# Side-chain substitutions in a minibinder against a recombinase

The target was a recombinase, or possibly one domain of it.

Target sequence: MGRSIPVKIGQKEFASKQKARGYYMDQRPDVKAVGIISEGDYFEELKELFTLYCDSCPGWELNGHLIKHFTVQNEPRFTNGRWVSHPCYKVQLSNGELRPFSVEKAIDAIVKAAAADQQK

Starting minibinder: MSDEEIFEKLFKKVEEKYKGLVRFWGKQHLRQYFKGIAMQKNSGKSNEQIIDELLEAVVKADPEFKKNKPKLYKEFRKALREFIKEFRAN

A model of the two together, with the target as the first chain:
Amino acid sequence: MGRSIPVKIGQKEFASKQKARGYYMDQRPDVKAVGIISEGDYFEELKELFTLYCDSCPGWELNGHLIKHFTVQNEPRFTNGRWVSHPCYKVQLSNGELRPFSVEKAIDAIVKAAAADQQK
Amino acid sequence: MSDEEIFEKLFKKVEEKYKGLVRFWGKQHLRQYFKGIAMQKNSGKSNEQIIDELLEAVVKADPEFKKNKPKLYKEFRKALREFIKEFRAN
């Protein structure tokens, strides 16, 4: 069992990747019930997470497009031979794209990029 | 040519031919659907079964999709059919 390593996602600090993941993932039911998050503190927190993800992950670049809002919708993913529906964060971009993203992959990419920078 | 290389070649053709699908879902979202199709190359399922299972899942996630975007739904099925046919032929 490895030690918990603190992580920083923008202005927020978490005791571990698991704590960071839980913070965003546990809010999915509330976001889904509201429908669209386009302003306020949590919108800014999601925007910070997604912006850092885009900066940290090749192929996810924002390319100057603006983040308009976030939502949670069920999204089919192919897992173990079948399509399984999961509540999934999605971001509406100014170019019309509604892009699904994984909080876990976002956190992993941000942490990996931060570690690489420290090793320079 | 590896399956990954064939996938990239064929998915690029989908992007270029079916711009309406790319506009509606975005490139990365659409790619995830086609990746799930490609993963079933050796599954023993017919092409139509593979396609129907995805489209059923998409409709379950967005029940109004087929009704509100019937032309896009038909275009998506056509793109999936063309893709899996060529992918399995390689």
């Amino acid at each position: 069992m490895g030690r918990s390593i603190p992580v920083k996602i923008g202005q927020k600090e978490f005791a571990s990747k698991q704590k960071a993941r839980g913070y965003y993932m546990d809010q999915r039911p509330d976001v889904k019930a509201v429908g669209i998050i386009s302003e306020g503190d949590y919108f800014e927190e999601l925007k910070e997470l997604f912006t850092l993800y885009c900066d940290s992950c090749p192929g996810w670049e924002l390319n100057g497009h603006l983040i308009k809002h976030f939502t949670v919708q069920n999204e089919p993913r192919f897992t173990n031979g079948r399509w399984v529906s999961h509540p999934c964060y999605k971001v509406q971009l100014s170019n019309g794209e509604l892009r699904p993203f994984s909080v876990e992959k976002a956190i992993d990419a941000i942490v990996k990029a931060a570690a690489a920078d420290q090793q320079k | 040519m590896s399956d990954e290389e064939i996938f990239e070649k064929l998915f690029k053709k989908v992007e270029e031919k079916y711009k309406g699908l790319v506009r509606f879902w975005g490139k990365q979202h659409l790619r995830q659907y086609f990746k799930g199709i490609a993963m079933q190359k050796n599954s023993g399922k017919s092409n139509e079964q593979i396609i129907d299972e995805l489209l059923e899942a998409v409709v379950k996630a967005d029940p109004e999709f087929k009704k509100n975007k019937p032309k896009l739904y038909k275009e998506f099925r056509k793109a999936l059919r063309e893709f899996i046919k060529e992918f399995r032929a390689n």

All structures and binding changes were predicted by computation, and none was checked by measurement.

## 1. H29R

His29, in the binder's third helix, hydrogen-bonded to target Glu75 and lay against it and Pro100. H29R was flagged as probably binding more tightly than the starting design, and this mutant became the working design.

Arg29 formed a salt bridge with target Glu75 and a hydrogen bond to the Leu98 backbone. Its charge and reach probably outweighed any repulsion from nearby target Lys90.

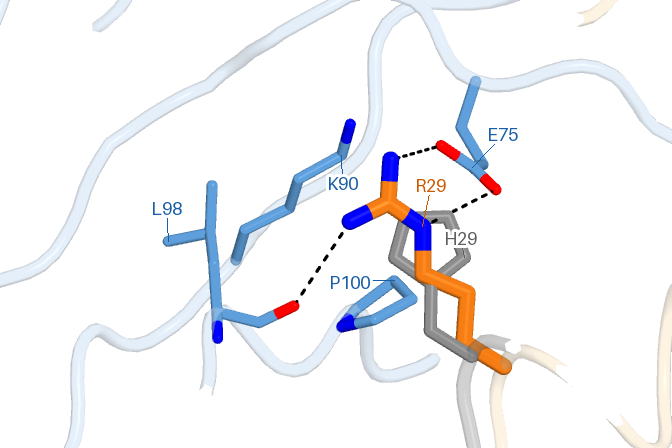
H29R, with the old side chain gray, the new one orange, and target Glu75, Lys90, Leu98 and Pro100 blue. Only one of the repeated predictions is pictured each time, with dashes for its possible hydrogen bonds; the discussion ignores those that don't recur across predictions.

## 2. Q40E

Binder Gln40, also in helix 3, rested against target Phe78. Following Q40E, the modelled complex showed essentially unchanged binding, so Gln40 stayed.

Glu40 made the same contact, suggesting that a similarly shaped side chain served equally well despite its negative charge.

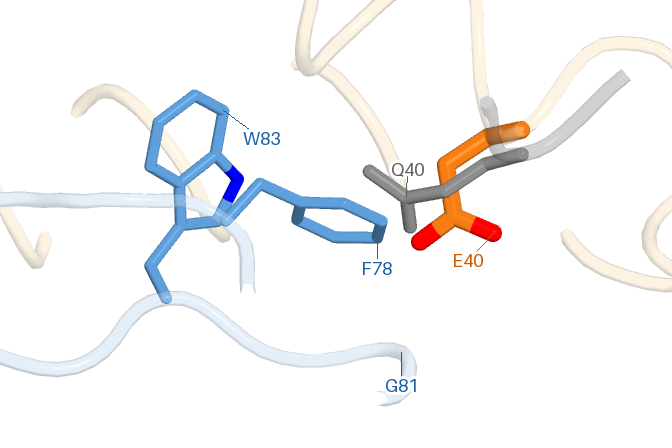
Q40E beside target Phe78, Gly81 and Trp83.

## 3. W25F+Q32R

Binder Trp25 in helix 2 grazed target Glu97 and Leu98, while Gln32 in helix 3 grazed target Trp83. Set against the working design, W25F+Q32R was predicted to bind more tightly, and both substitutions were kept.

Phe25 remained peripheral, but Arg32 added a salt bridge to target Glu75 and lay along Arg77 despite their like charges. Binder Tyr33 also gained contact with target Trp83. The salt bridge was a plausible cause, although neither substitution was tested alone.

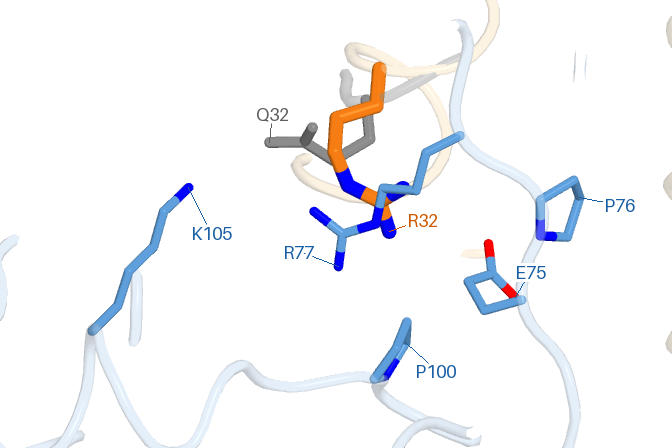
Q32R among target Glu75, Pro76, Arg77, Pro100 and Lys105.

## 4. A61L

Ala61, in binder helix 4, sat against target Asn74. The predicted consequence of A61L was weakened binding, and alanine was retained.

Leu61 additionally reached target Pro76, and some contacts appeared elsewhere. However, binder Arg32 lost its salt bridge and Arg29 its hydrogen bond to target Leu98. The extra bulk may have shifted the binder enough to disturb them.

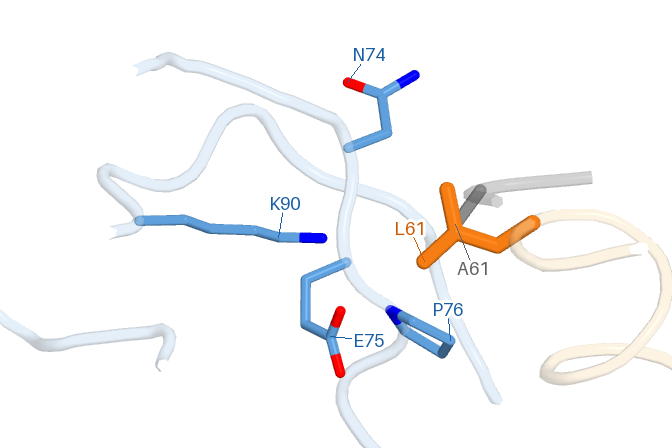
A61L near target Asn74, Glu75, Pro76 and Lys90.

## 5. K35R+E53P

Binder Lys35 in helix 3 had no lasting contact with the target, and Glu53 in helix 4 only brushed target Trp83. The computed reading of K35R+E53P was a probable gain in affinity, and both entered the working design.

Neither new residue gained a contact. Elsewhere, binder Tyr33 and Asp62 settled against target Glu75 and Gln73 respectively, while binder Ala57 left target Trp83. The local contacts did not explain the gain, which may have been indirect.

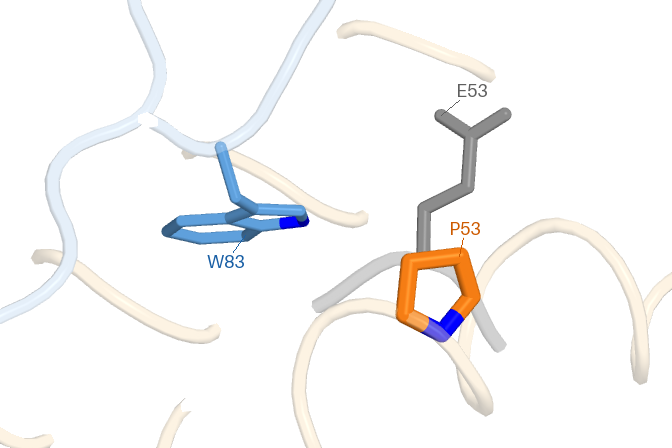
E53P beside target Trp83.

## 6. F25W+R32D

Binder Phe25 skimmed target Glu97 and Leu98, while Arg32 paired with target Glu75 and lay along Arg77. F25W+R32D was flagged as probably far looser than the working design and was dropped.

Trp25 stayed peripheral, and Asp32 only grazed target Trp83. Binder Phe24 and Arg29 lost their hydrogen bonds to the target Leu98 backbone. Placing an acid near target Glu75 probably hurt, though a contribution from the restored tryptophan could not be excluded.

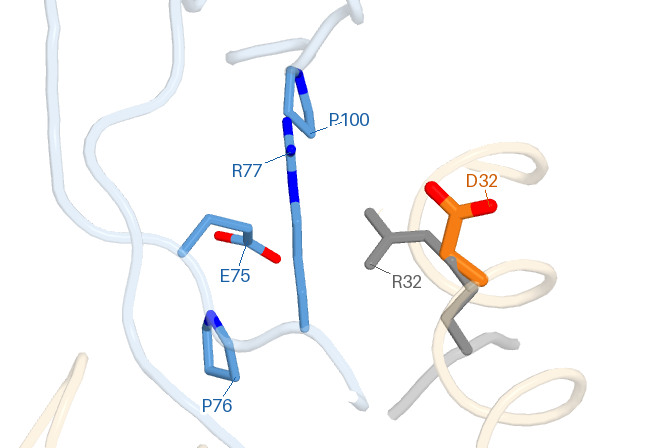
R32D among target Glu75, Pro76, Arg77 and Pro100.

## 7. F25T+K45Q

Binder Phe25 lightly touched target Glu97 and Leu98, as the binder's loop residue Lys45 did target Gly81. Following F25T+K45Q, the complex showed greatly impaired predicted binding, and neither was kept.

Thr25 still brushed target Glu97, Gln45 had no stable partner, and binder Phe24 lost its backbone hydrogen bond. Threonine, a β-branched residue poorly suited to helices, may have unsettled its neighbour, but the two substitutions were not separated.

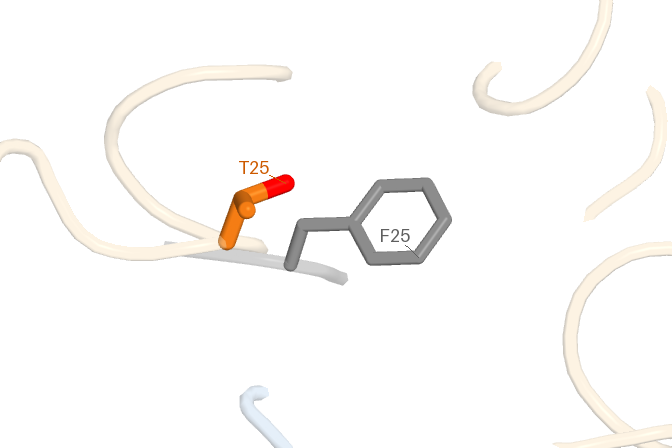
F25T, with no target residue close enough to draw.

## 8. R29G+D62Y

Binder Arg29 engaged target Glu75, Leu98 and Pro100, and Asp62, in a binder loop, rested on target Gln73. Compared with the working design, R29G+D62Y was expected to bind much more weakly and was discarded.

Gly29 kept only a faint touch on target Pro100, and binder Arg32 also lost its salt bridge. Tyr62 hydrogen-bonded to target Glu75, apparently too little to replace the charge pairing.

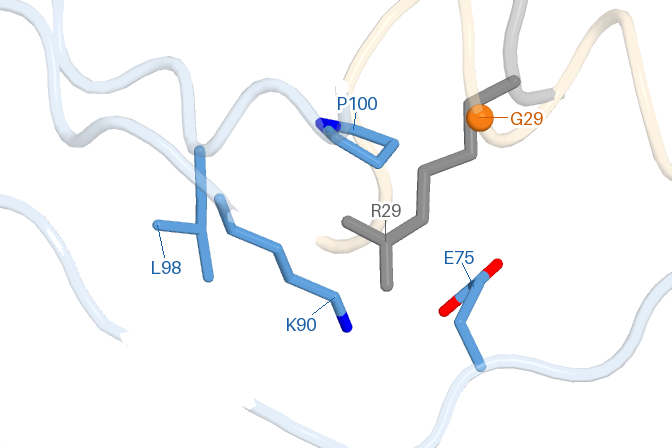
R29G near target Glu75, Lys90, Leu98 and Pro100.

## 9. F24K+A61T

Binder Phe24 in helix 2 hydrogen-bonded to target Leu98, backbone to backbone, and Ala61 touched target Asn74. The computed consequence of F24K+A61T was severely weakened binding, so the working design stood.

The mutant could not be placed reliably on the target, leaving no contacts to explain the loss.

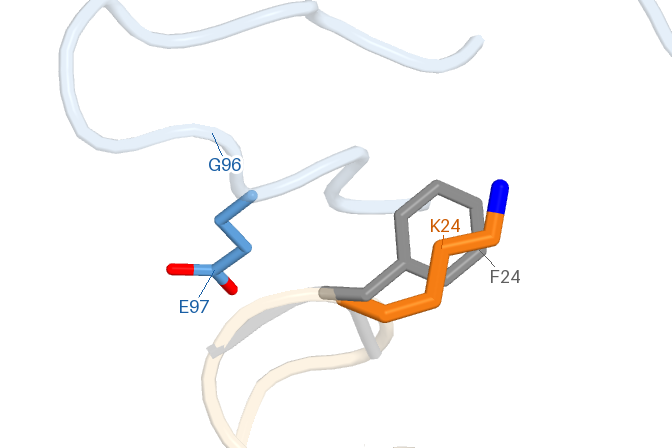
F24K, overlaid on the working design's pose, near target Gly96 and Glu97.

## 10. R23E+R32L

Binder Arg23 in helix 2 skimmed target Asn95, Gly96 and Glu97, while Arg32 engaged target Glu75 and Arg77. The prediction for R23E+R32L read as a large loss in affinity, and the pair was rejected.

Glu23 made no persistent contact, and Leu32 merely brushed target Trp83. Binder Phe24, Ala61 and Asp62 lost their contacts too. Either removing the salt bridge or putting an acid near target Glu97 could have contributed.

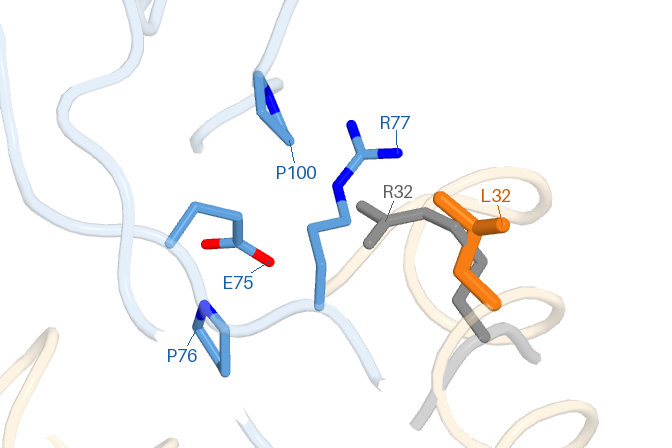
R32L among target Glu75, Pro76, Arg77 and Pro100.

## 11. R29Q

Binder Arg29 linked target Glu75 to the Leu98 backbone while resting on Pro100. R29Q was flagged as probably much looser than the working design, so arginine stayed.

Gln29 touched target Glu75 and hydrogen-bonded to Lys90, but binder Phe24 and Tyr33 lost their hydrogen bonds. This single substitution suggested that polarity could not replace arginine's charge and length.

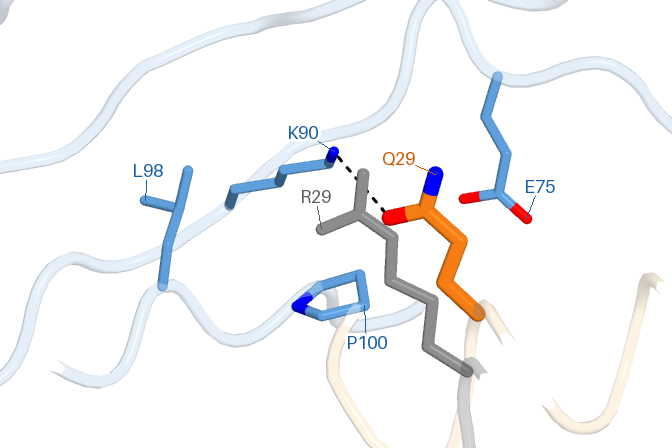
R29Q near target Glu75, Lys90, Leu98 and Pro100.

## 12. F24H+A61N

Binder Phe24 held the target Leu98 backbone, and Ala61 met target Asn74. Following F24H+A61N, modelled binding was sharply impaired, and neither was carried forward.

Asn61 added a hydrogen bond to target Ser85, but His24 had no steady partner and binder Arg29 released target Leu98. Phenylalanine may have helped position the backbone, or asparagine may have crowded its site.

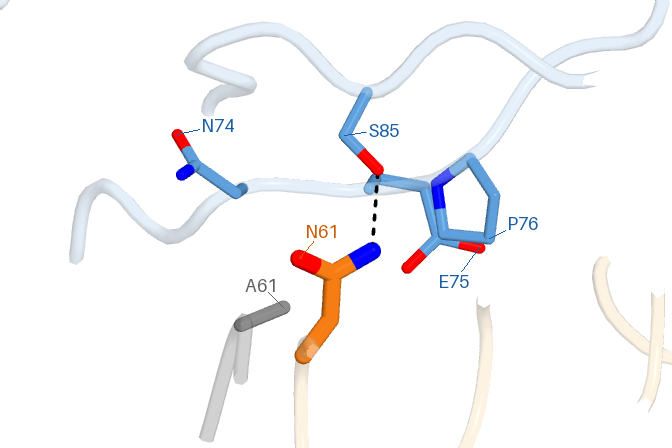
A61N beside target Asn74, Glu75, Pro76 and Ser85.

## 13. Q40R

Binder Gln40 lay against target Phe78. Relative to the working design, Q40R was predicted to bind far more weakly and was set aside.

Arg40 still touched target Phe78, so the contacts did not explain the loss. Since glutamate had been tolerated, arginine's positive charge or greater length was a possible cause.

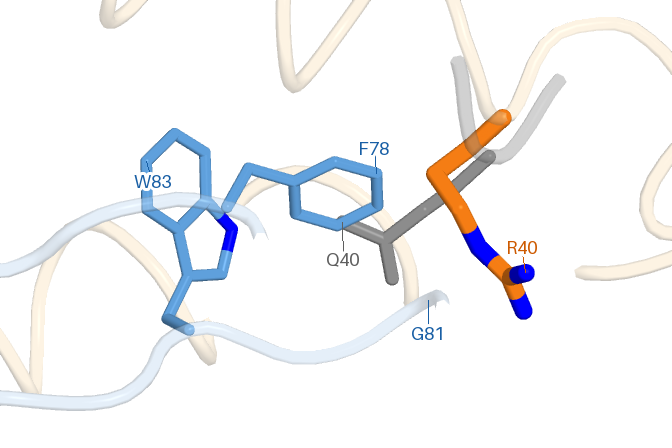
Q40R beside target Phe78, Gly81 and Trp83.

## 14. R29L

Binder Arg29 made polar contacts with target Glu75 and Leu98 and leaned on Pro100. The expected consequence of R29L was greatly weakened binding, and it was not adopted.

No dependable arrangement of the complex emerged. Leucine's side chain can form neither salt bridges nor hydrogen bonds, which plausibly accounted for the loss.

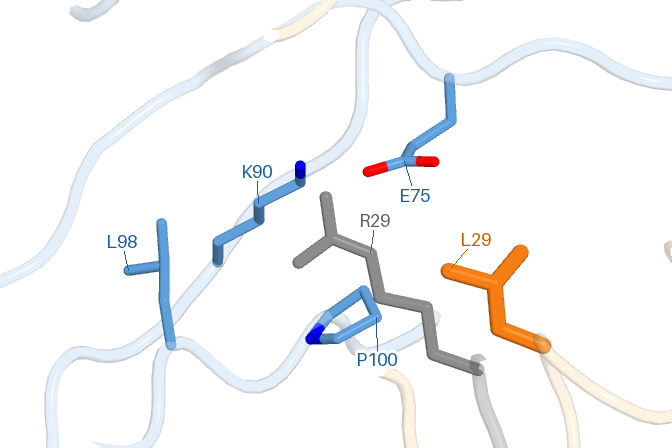
R29L near target Glu75, Lys90, Leu98 and Pro100.

## 15. A61M

Binder Ala61 rested on target Asn74. The computed reading of A61M was a probable loss in affinity, so alanine remained.

Met61 spread across target Asn74, Glu75 and Pro76, while binder Phe24 and Asp62 lost their contacts. As with leucine, a larger side chain seemed to gain local packing at the expense of the wider fit.

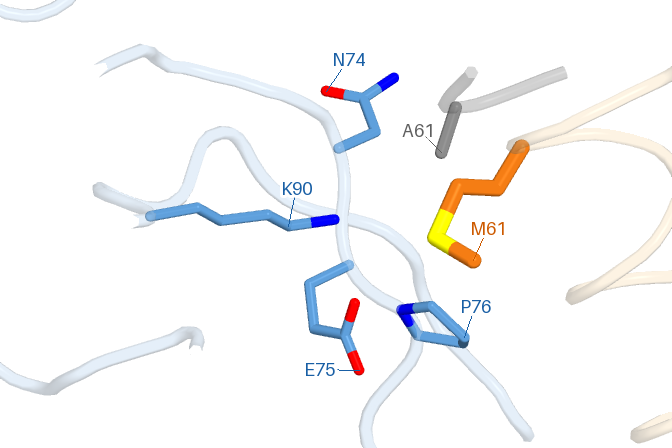
A61M near target Asn74, Glu75, Pro76 and Lys90.

## 16. I37V+L54N

Binder Ile37 in helix 3 grazed target Trp83, and Leu54 in helix 4 packed against that ring. I37V+L54N was flagged as probably far looser than the working design and was dropped.

The mutant's placement was too uncertain to assign contacts. Reduced hydrophobic packing, against the target or within the binder, was a reasonable guess.

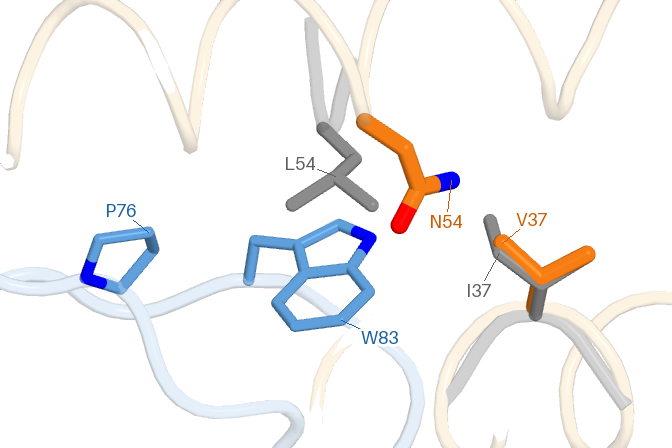
L54N and I37V, overlaid on the working design's pose, near target Pro76 and Trp83.

## What the predictions favored

The best design carried W25F+H29R+Q32R+K35R+E53P. It was predicted to bind far better than the start, with a confidently modelled interface.

Final sequence: MSDEEIFEKLFKKVEEKYKGLVRFFGKQRLRRYFRGIAMQKNSGKSNEQIIDPLLEAVVKADPEFKKNKPKLYKEFRKALREFIKEFRAN

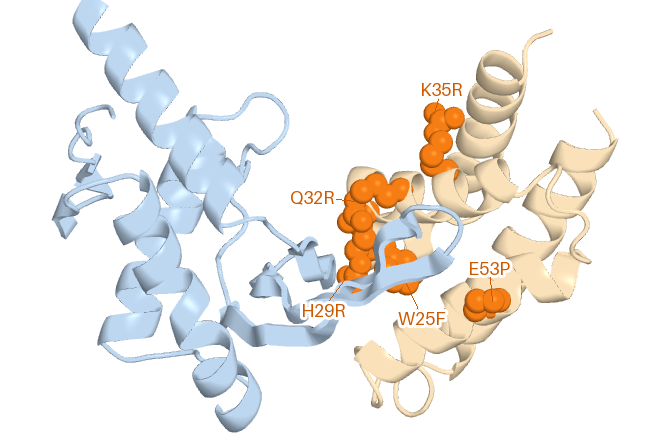
The final complex, with the target pale blue, the binder pale orange and the substituted side chains as orange spheres.

The predictions favored a binder that surrounded Glu75 on the target's strands, with arginines at binder positions 29 and 32 and a hydrogen bond from Tyr33. The evidence was strongest for Arg29, which also reached the target Leu98 backbone, as did the backbone of binder Phe24.

Around this centre, binder Tyr33 and Leu54 covered target Trp83, Met39 and Gln40 met target Phe78, Ala57 met target Pro76, and Asp62 met target Gln73. Binder position 40 accepted glutamine or glutamate, and position 61 did best with small alanine. Support for the binder's aromatic Phe24 and Phe25 and hydrophobic Leu54 came only from paired substitutions.

The changes to avoid in the binder were removing either central arginine, placing arginine at 40, enlarging position 61 and, less certainly, making those hydrophobic positions polar. New local contacts did not improve predicted binding when they came at the cost of the bonds to target Glu75 and Leu98.